Designing a minibinder against a bacterial peptidase domain

The target is a peptidase S24/S26A/S26B/S26C domain-containing protein from an uncultured bacterium.

Target sequence: MTTITLFEEWVSAWFSSFVGEDDSYKISLEQFLIERPSTTISIRIKGESMLWAGILPWDIAIVDTAKIPFSWNLVIAILDWVYTIKFLQKDAKWRSFLRAANKAYWDIYPNEDLSIFWVVVGVIRKYV

Starting binder, the first baseline: SRQERAAELIARFASLGMEAVYDEDKDELFVRQPGLKALPFPLKMFKNLEDADKAAKLIKETQ

Predicted structure:
Amino acid sequence: MTTITLFEEWVSAWFSSFVGEDDSYKISLEQFLIERPSTTISIRIKGESMLWAGILPWDIAIVDTAKIPFSWNLVIAILDWVYTIKFLQKDAKWRSFLRAANKAYWDIYPNEDLSIFWVVVGVIRKYV
Amino acid sequence: SRQERAAELIARFASLGMEAVYDEDKDELFVRQPGLKALPFPLKMFKNLEDADKAAKLIKETQ
């Protein structure tokens, strides 16, 4: 298991940076991102429907296929055997719908009996 | 029956080079490429055998 140091504190120029020697700790990114490895997969993002959420094409979504989705979860939705990434929402009548983070995309009310919603638990972007 | 439909889909996935197992309790097919992680699909999502072909394409896209 590989760990790295996580530094949690912001240090402003107005405050001394000498306080908080112990404001860092070790983290395993695998354990942070993945609760259930046996049901968790990664999926390459290929669309722009989530740009306003800061999710870009070629980002990697970490997806738990066994997690029960709730409102405001980011999901991989499989609709008629095509997957997409959207926010899961409930309307005033508690019907589920899918909303993009991009104004160029309309809300989708899927046929829940013929759809799958897998929860995205994290998104990874590598710059180098 | 659901068991018969599941058996037909399992055979179809095998012809596509994929392993499928039916979980009666969850009413789901778990489908995988050899050596890779299985993905769950509700049995009711498969309206016909052609849907196995579509699922296989989707599974390959998530690898």
């Amino acid at each position: 298991m590989t760990t790295i140091t996580l530094f949690e504190e912001w240090v402003s120029a107005w405050f001394s940076s000498f306080v908080g020697e112990d404001d860092s700790y070790k983290i395993s990114l695998e354990q942070f991102l993945i609760e259930r490895p046996s049901t968790t997969i990664s999926i390459r993002i290929k669309g722009e429907s989530m740009l306003w959420a800061g999710i870009l094409p070629w980002d990697i979504a970490i997806v738990d296929t066994a997690k029960i989705p709730f409102s405001w979860n980011l999901v991989i939705a499989i609709l008629d055997w095509v997957y997409t990434i959207k926010f899961l929402q409930k309307d005033a009548k508690w019907r589920s719908f899918l909303r993009a983070a991009n104004k160029a995309y309309w809300d989708i009310y899927p046929n829940e009996d013929l759809s799958i919603f897998w929860v995205v638990v994290g998104v990874i972007r590598k710059y180098v | 029956s659901r068991q018969e439909r599941a058996a037909e889909l399992i055979a179809r996935f095998a012809s596509l080079g994929m392993e499928a197992v039916y979980d009666e309790d969850k009413d789901e097919l778990f489908v995988r490429q050899p050596g890779l992680k299985a993905l769950p699909f509700p049995l009711k999502m498969f309206k016909n055998l052609e849907d196995a072909d579509k699922a296989a394409k989707l599974i390959k896209e998530t690898q």

All structures and binding changes described here are computed predictions, not laboratory measurements.

Can Phe46 to Met with Ala55 to Leu be regarded as beneficial for engaging the target? Prediction: No, the pair is inconsequential, and the baseline stays. Binder Phe46, in a loop, and Ala55, in the second helix, both rest against target Trp81. Leu55 keeps that contact, but Met46 only grazes the ring, and binder Asp51 loses its hydrogen bond to it. Binder Phe41 shifts from Trp81 toward target Ile78 and Trp118, so gains and losses may cancel.

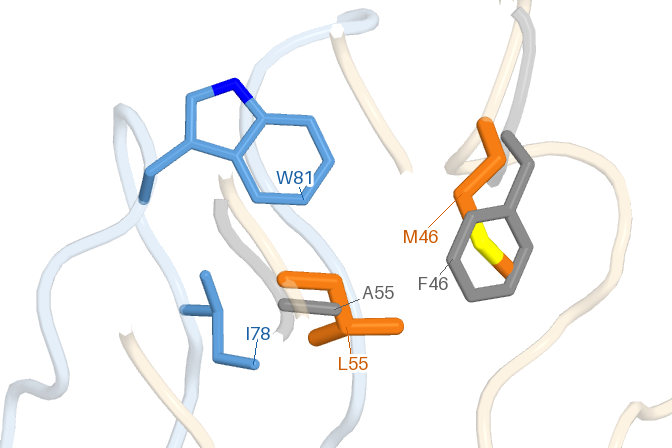
Ala55 to Leu and Phe46 to Met beside target Ile78 and Trp81, with old side chains gray, new ones orange and target residues blue. In every panel, a dashed line is a polar contact in that particular model; only those that persist from model to model count as bonds in the text.

Is the variant with Met45 to Asp and Ala55 to Val a stronger binder than the baseline? Prediction: No, it is far weaker, with no reliable bound arrangement. In the baseline, Met45 reaches from its loop into a hydrophobic patch formed by target Ile78, Trp81, Leu114 and Ile116. A short, charged aspartate plausibly suits that patch poorly, although the branched Val55, replacing an alanine against target Trp81, may contribute.

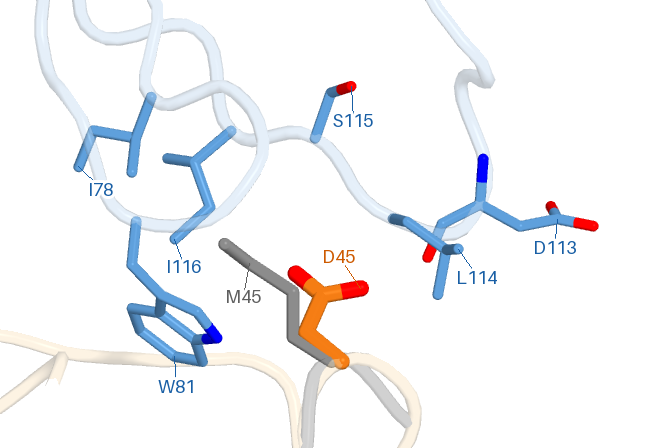
Met45 to Asp, overlaid on the earlier design's pose, near target Ile78, Trp81, Leu114 and Ile116.

Would Leu39 to Met with Phe46 to Val hurt how this binder sticks to the target? Prediction: Yes, it is expected to hurt badly. Leu39, on the binder's third strand, lies against target Ile41 and Trp118. Met39 keeps Trp118 but trades Ile41 for target Tyr83, while the small Val46 hardly reaches target Trp81. Both side chains remain hydrophobic, which suggests that shape matters too.

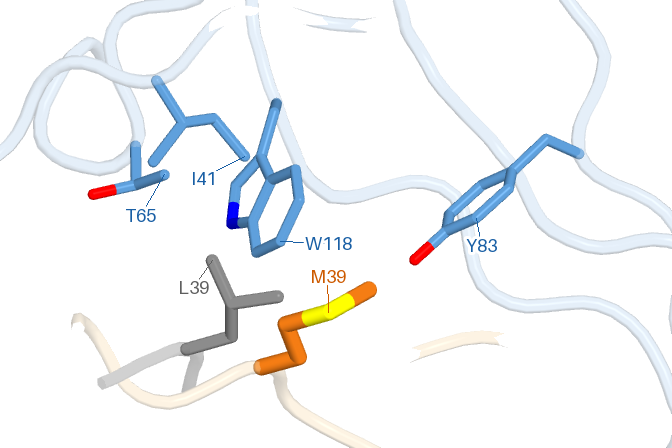
Leu39 to Met among target Ile41, Thr65, Tyr83 and Trp118.

Does the variant with Ala55 to Lys and Glu61 to Gln outperform the baseline at binding? Prediction: No, it underperforms by a wide margin, and its placement on the target becomes uncertain. Binder Glu61 only brushes target Tyr83, whereas Ala55 sits against target Trp81. Since a variant with leucine at 55 was tolerated, lysine's charge is a likelier problem than bulk alone, though Gln61 cannot be cleared.

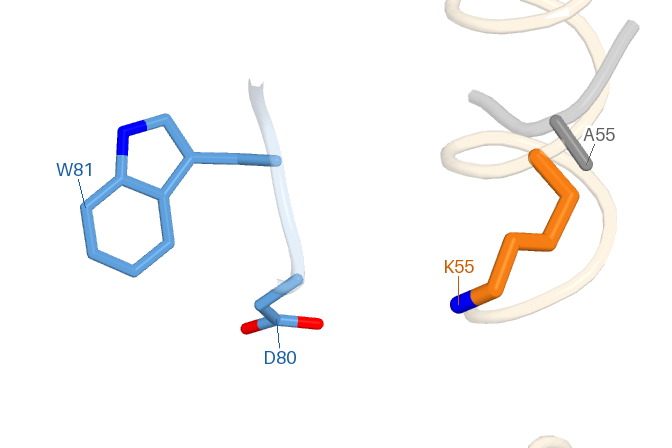
Ala55 to Lys beside target Asp80 and Trp81.

Do Gln3 to Ser and Lys47 to Arg reduce the binder's affinity for the target? Prediction: No, affinity seems to increase, and this variant becomes the baseline. Position 3, in the binder's first helix, makes no lasting target contact with either residue. In the loop, Lys47 scarcely reached target Leu114, but Arg47 lies against it, and binder Phe41 adds contact with target Trp118. Arginine keeps the positive charge while offering a broader, flat end, which may explain the gain, though the substitutions are not tested apart.

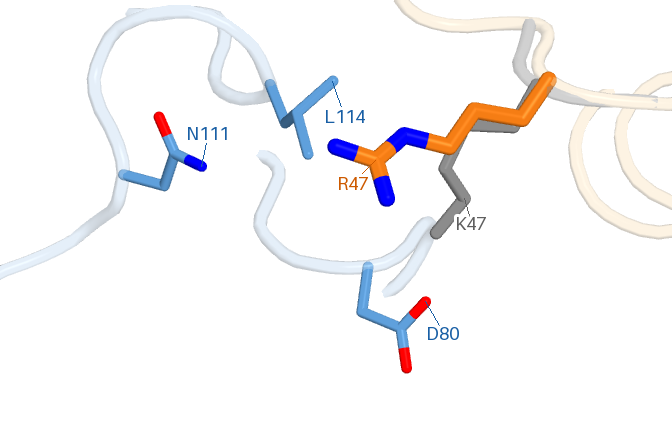
Lys47 to Arg near target Asp80, Asn111 and Leu114.

Does the variant with Phe41 to His and Asp51 to Ser retain less affinity than the baseline? Prediction: Yes, it retains far less, and no dependable complex emerges. Phe41, on the third strand, nestles among target Trp81, Ile116 and Trp118, while Asp51, in the second helix, hydrogen-bonds to Trp81. Histidine is more polar than phenylalanine, and serine is shorter than aspartate and uncharged, so either could undermine the hold on this region.

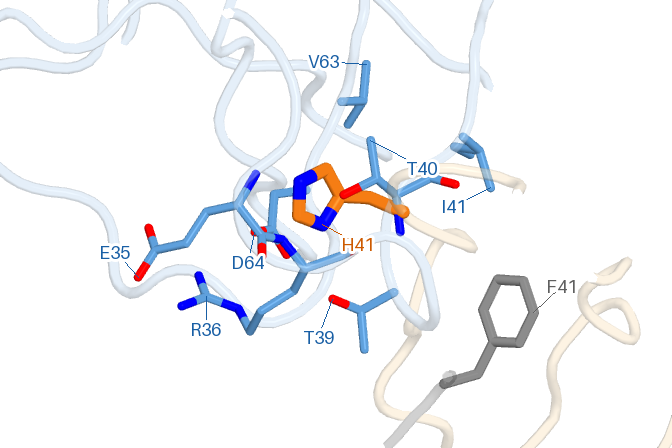
Phe41 to His, overlaid on the earlier design's pose, with target residues including Thr39, Thr40, Ile41 and Val63.

Can Leu9 to Val with Phe46 to Ile be regarded as beneficial? Prediction: No, the pair is strongly detrimental to binding. Ile46 loses the contact that phenylalanine made with target Trp81. The binder's Asp51 hydrogen bond and Arg47 packing also disappear, and new backbone hydrogen bonds elsewhere do not appear to compensate. Position 9, in the first helix, has no steady target contact, so any effect there is probably through the binder's own fold.

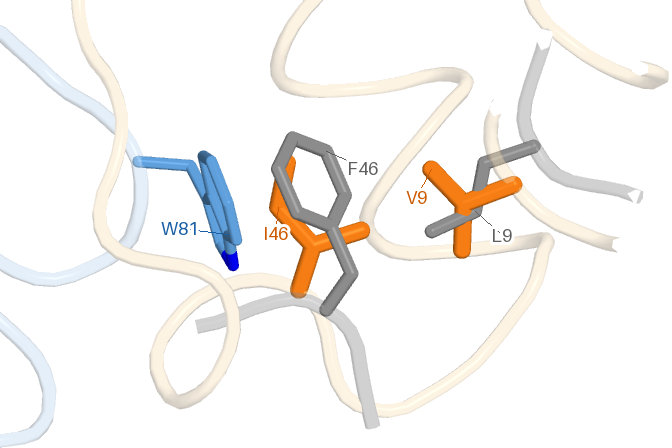
Phe46 to Ile and Leu9 to Val, shown with target Trp81.

Is the variant with Leu39 to Ile and Arg47 to Glu a stronger binder than the baseline? Prediction: No, it is much weaker. Ile39, branched closer to the backbone than leucine, keeps target Trp118 but loses target Ile41. Glu47 largely lets go of target Leu114 and puts a negative charge near a surface bearing target Asp80 and Asp113. Either change could be responsible.

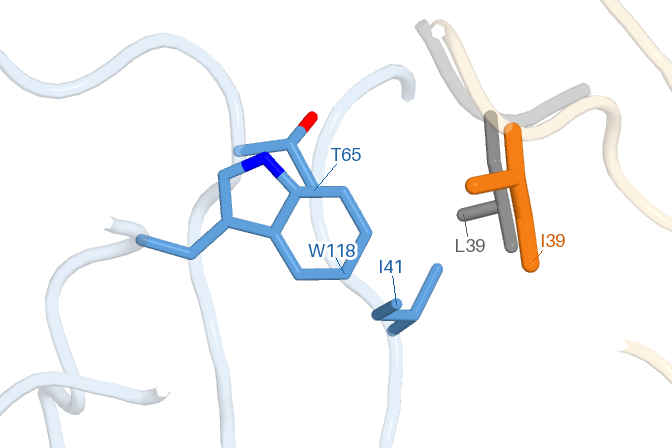
Leu39 to Ile among target Ile41, Thr65 and Trp118.

Would Lys37 to Asn with Phe41 to Tyr hurt how the binder sticks? Prediction: Yes, severely, leaving no well-defined binding position. In the baseline, binder Lys37 hydrogen-bonds from its loop to the backbone of target Pro37, a reach that the shorter asparagine may lack. Tyrosine adds a hydroxyl to the ring that sits among target Trp81, Ile116 and Trp118. Together with the histidine variant, this hints that binder position 41 prefers a wholly nonpolar ring.

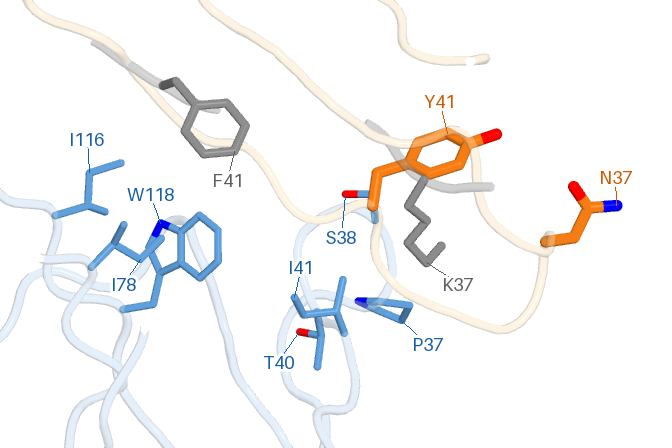
Phe41 to Tyr and Lys37 to Asn, overlaid on the earlier design's pose, near target Pro37, Ile41, Ile116 and Trp118.

Does the variant with Leu39 to Met and Pro40 to Tyr outperform the baseline at binding? Prediction: No, it falls far short. Met39 again touches target Trp118 without Ile41. Pro40 rested on target Thr65, but Tyr40 gives that up and only skims target Ile116, while binder Phe41 loses Trp118. Replacing a rigid proline with a bulky ring may unsettle this stretch of the third strand.

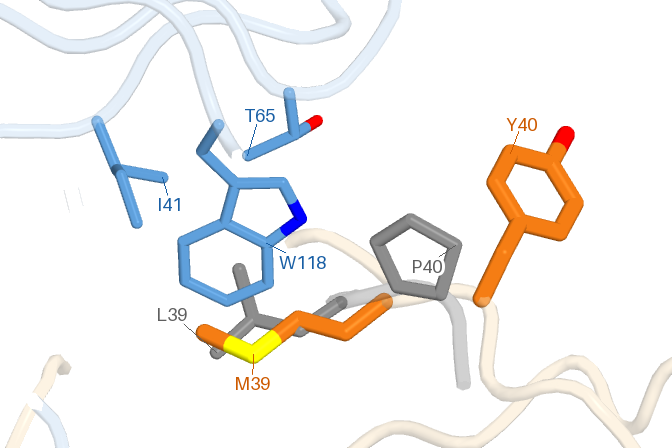
Leu39 to Met and Pro40 to Tyr near target Ile41, Thr65 and Trp118.

Do Ile59 to Val and Thr62 to Leu reduce the binder's affinity? Prediction: No, affinity seems to rise, and both substitutions join the baseline. They lie in the second helix, where position 59 has no steady target contact before or after. Thr62 touched target Ile43 and Tyr83, and Leu62 keeps these while extending to target Trp118. A longer, nonpolar side chain plausibly fills this hydrophobic corner better, although Val59 could help indirectly.

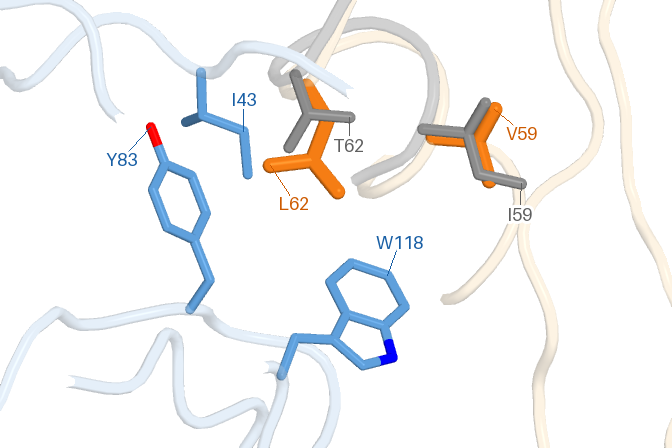
Thr62 to Leu and Ile59 to Val near target Ile43, Tyr83 and Trp118.

Does the variant with Leu9 to Asn and Lys44 to Arg retain less affinity than the baseline? Prediction: Yes, much less, with no trustworthy docked structure. Lys44, in the binder's loop, forms a salt bridge with target Asp113, and arginine preserves the charge needed for that. Leu9 to Asn is the more drastic change, putting a polar group where leucine may support the fold.

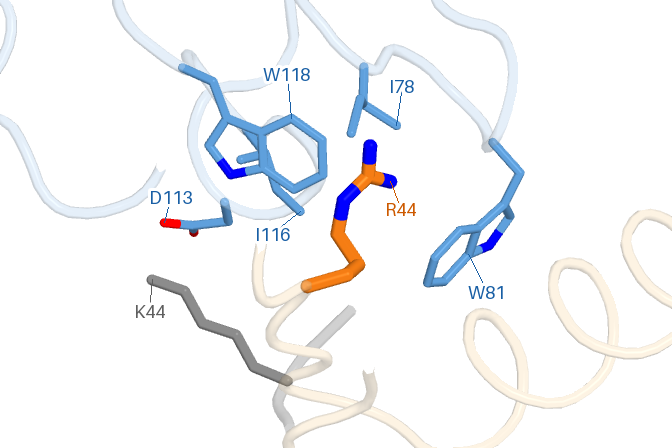
Lys44 to Arg, overlaid on the earlier design's pose, with target Trp81, Asp113, Ile116 and Trp118.

Can Glu28 to His with Lys44 to Arg be regarded as beneficial? Prediction: No, the pair is inconsequential for binding. Position 28, on the binder's second strand, makes no regular target contact. Arg44 still lies against target Asp113, exchanging the salt bridge for a hydrogen bond to its backbone. Arginine therefore seems acceptable here, which points to Asn9 as the trouble in the previous variant.

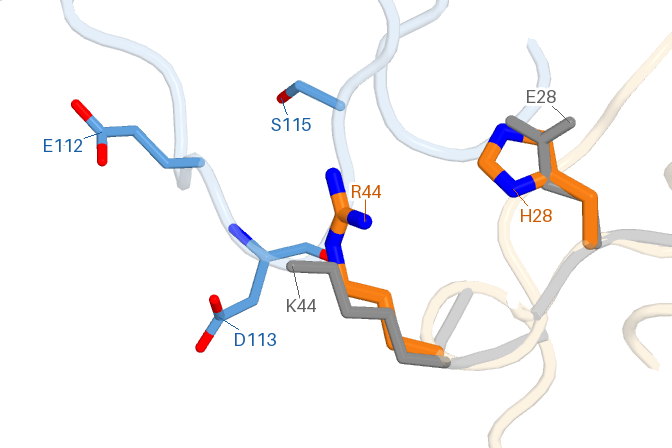
Lys44 to Arg and Glu28 to His, shown with target Glu112, Asp113 and Ser115.

Is the variant with Phe13 to Leu and Lys44 to Arg a stronger binder than the baseline? Prediction: No, it is about equivalent. Position 13, in the first helix, stays hydrophobic and has no steady target contact. Arg44 now hydrogen-bonds to the backbones of target Asp113 and Ser115, perhaps just offsetting the lost salt bridge. Binder Asp51 also comes close to the like-charged target Asp80.

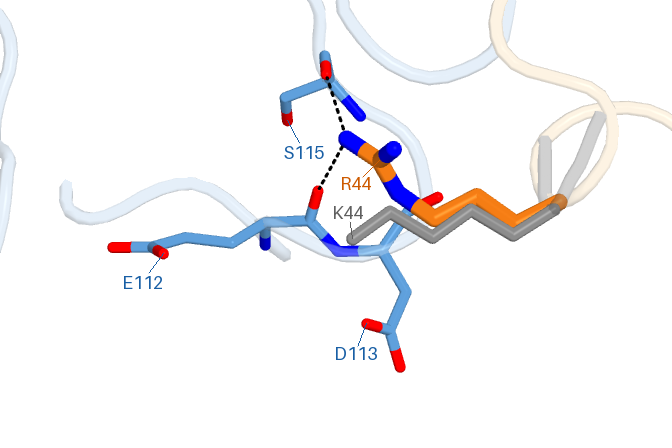
Lys44 to Arg beside target Glu112, Asp113 and Ser115.

Would Glu8 to Ala with Lys44 to Arg hurt how the binder sticks? Prediction: No, there is likely no real effect. Neither residue at position 8 engages the target, and alanine suits a helix well. Arg44 again bonds to the backbone of target Asp113 in place of lysine's salt bridge. With no evident advantage to arginine, the baseline keeps Lys44.

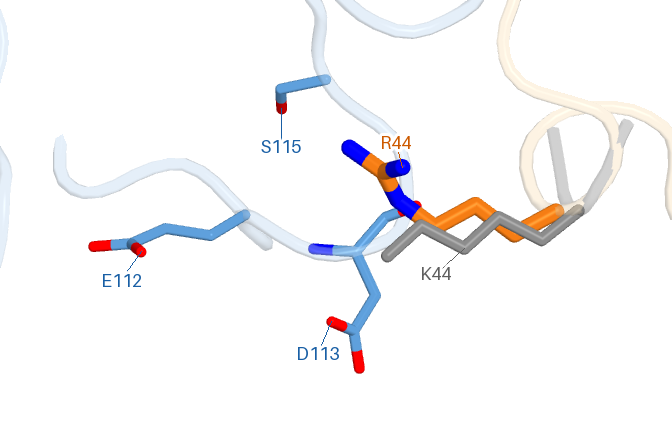
Lys44 to Arg near target Glu112, Asp113 and Ser115.

Does the variant with Phe46 to Ile and Leu58 to Phe outperform the baseline at binding? Prediction: No, it underperforms. Ile46 does reach target Trp81 this time, and Phe58, in the second helix, keeps leucine's contacts with target Ile78, Trp81 and Tyr83. However, binder Asp51 loses its hold on Trp81, and binder Phe41 loses target Trp118. The altered shapes may disturb their neighbors even while preserving their own contacts.

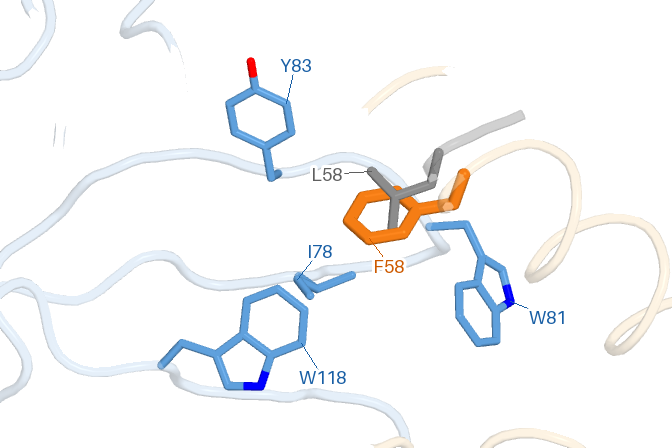
Leu58 to Phe among target Ile78, Trp81, Tyr83 and Trp118.

Do Leu39 to Met and Leu58 to Phe reduce the binder's affinity? Prediction: Yes, affinity seems to drop sharply. Phe58 moves from target Trp81 toward target Trp118, which binder Leu62 no longer touches, suggesting crowding. Met39 keeps both target Ile41 and Trp118 here, so losing Ile41 cannot by itself explain why every Met39 variant fares poorly.

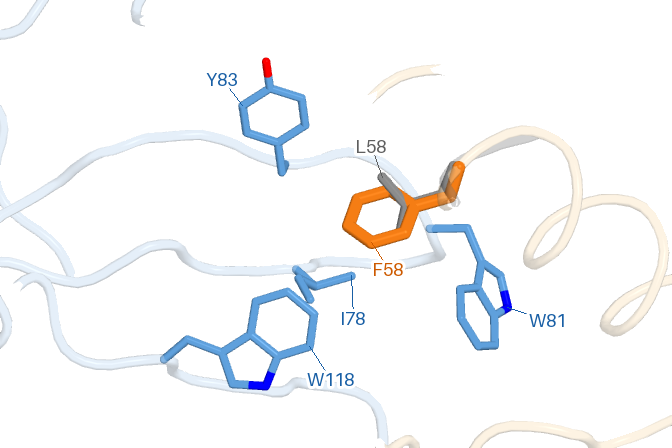
Leu58 to Phe, shown with target Ile78, Trp81, Tyr83 and Trp118.

The best design overall carries Gln3 to Ser, Lys47 to Arg, Ile59 to Val and Thr62 to Leu. It is predicted to bind far better than the starting design, with a confidently modelled interface in which binder Arg47 also forms a salt bridge with target Asp80.

Final binder: SRSERAAELIARFASLGMEAVYDEDKDELFVRQPGLKALPFPLKMFRNLEDADKAAKLVKELQ

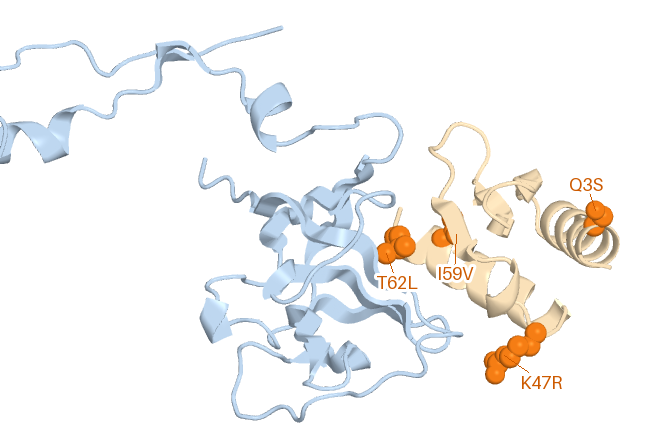
The whole final complex, with the target pale blue, the binder pale orange and side chains that differ from the start as orange spheres.

The predictions favor a binder that covers the target's hydrophobic face, from Trp81 across Ile78 and Ile116 to Trp118, with closely fitting nonpolar side chains. On the binder, that means Leu39 against target Ile41 and Trp118, Pro40 against target Thr65, phenylalanine at 41, and methionine at 45. Binder Phe46, Ala55 and Leu58 surround target Trp81, with Asp51 supplying a hydrogen bond, and Leu62 extends the cover over target Ile43, Tyr83 and Trp118. At the rim, they favor long, positive side chains: Lys37 toward the backbone of target Pro37, lysine or arginine at 44 beside target Asp113, and arginine at 47 by target Asp80 and Leu114.

They disfavor variants with polar rings at binder position 41, charges at 45 or 55, a negative charge at 47, valine or isoleucine at 46, phenylalanine at 58, methionine or isoleucine at 39, or tyrosine at 40. Leu9 also seems worth keeping, probably for the fold. Because every substitution came with a partner, these preferences are inferences about individual positions drawn from paired changes.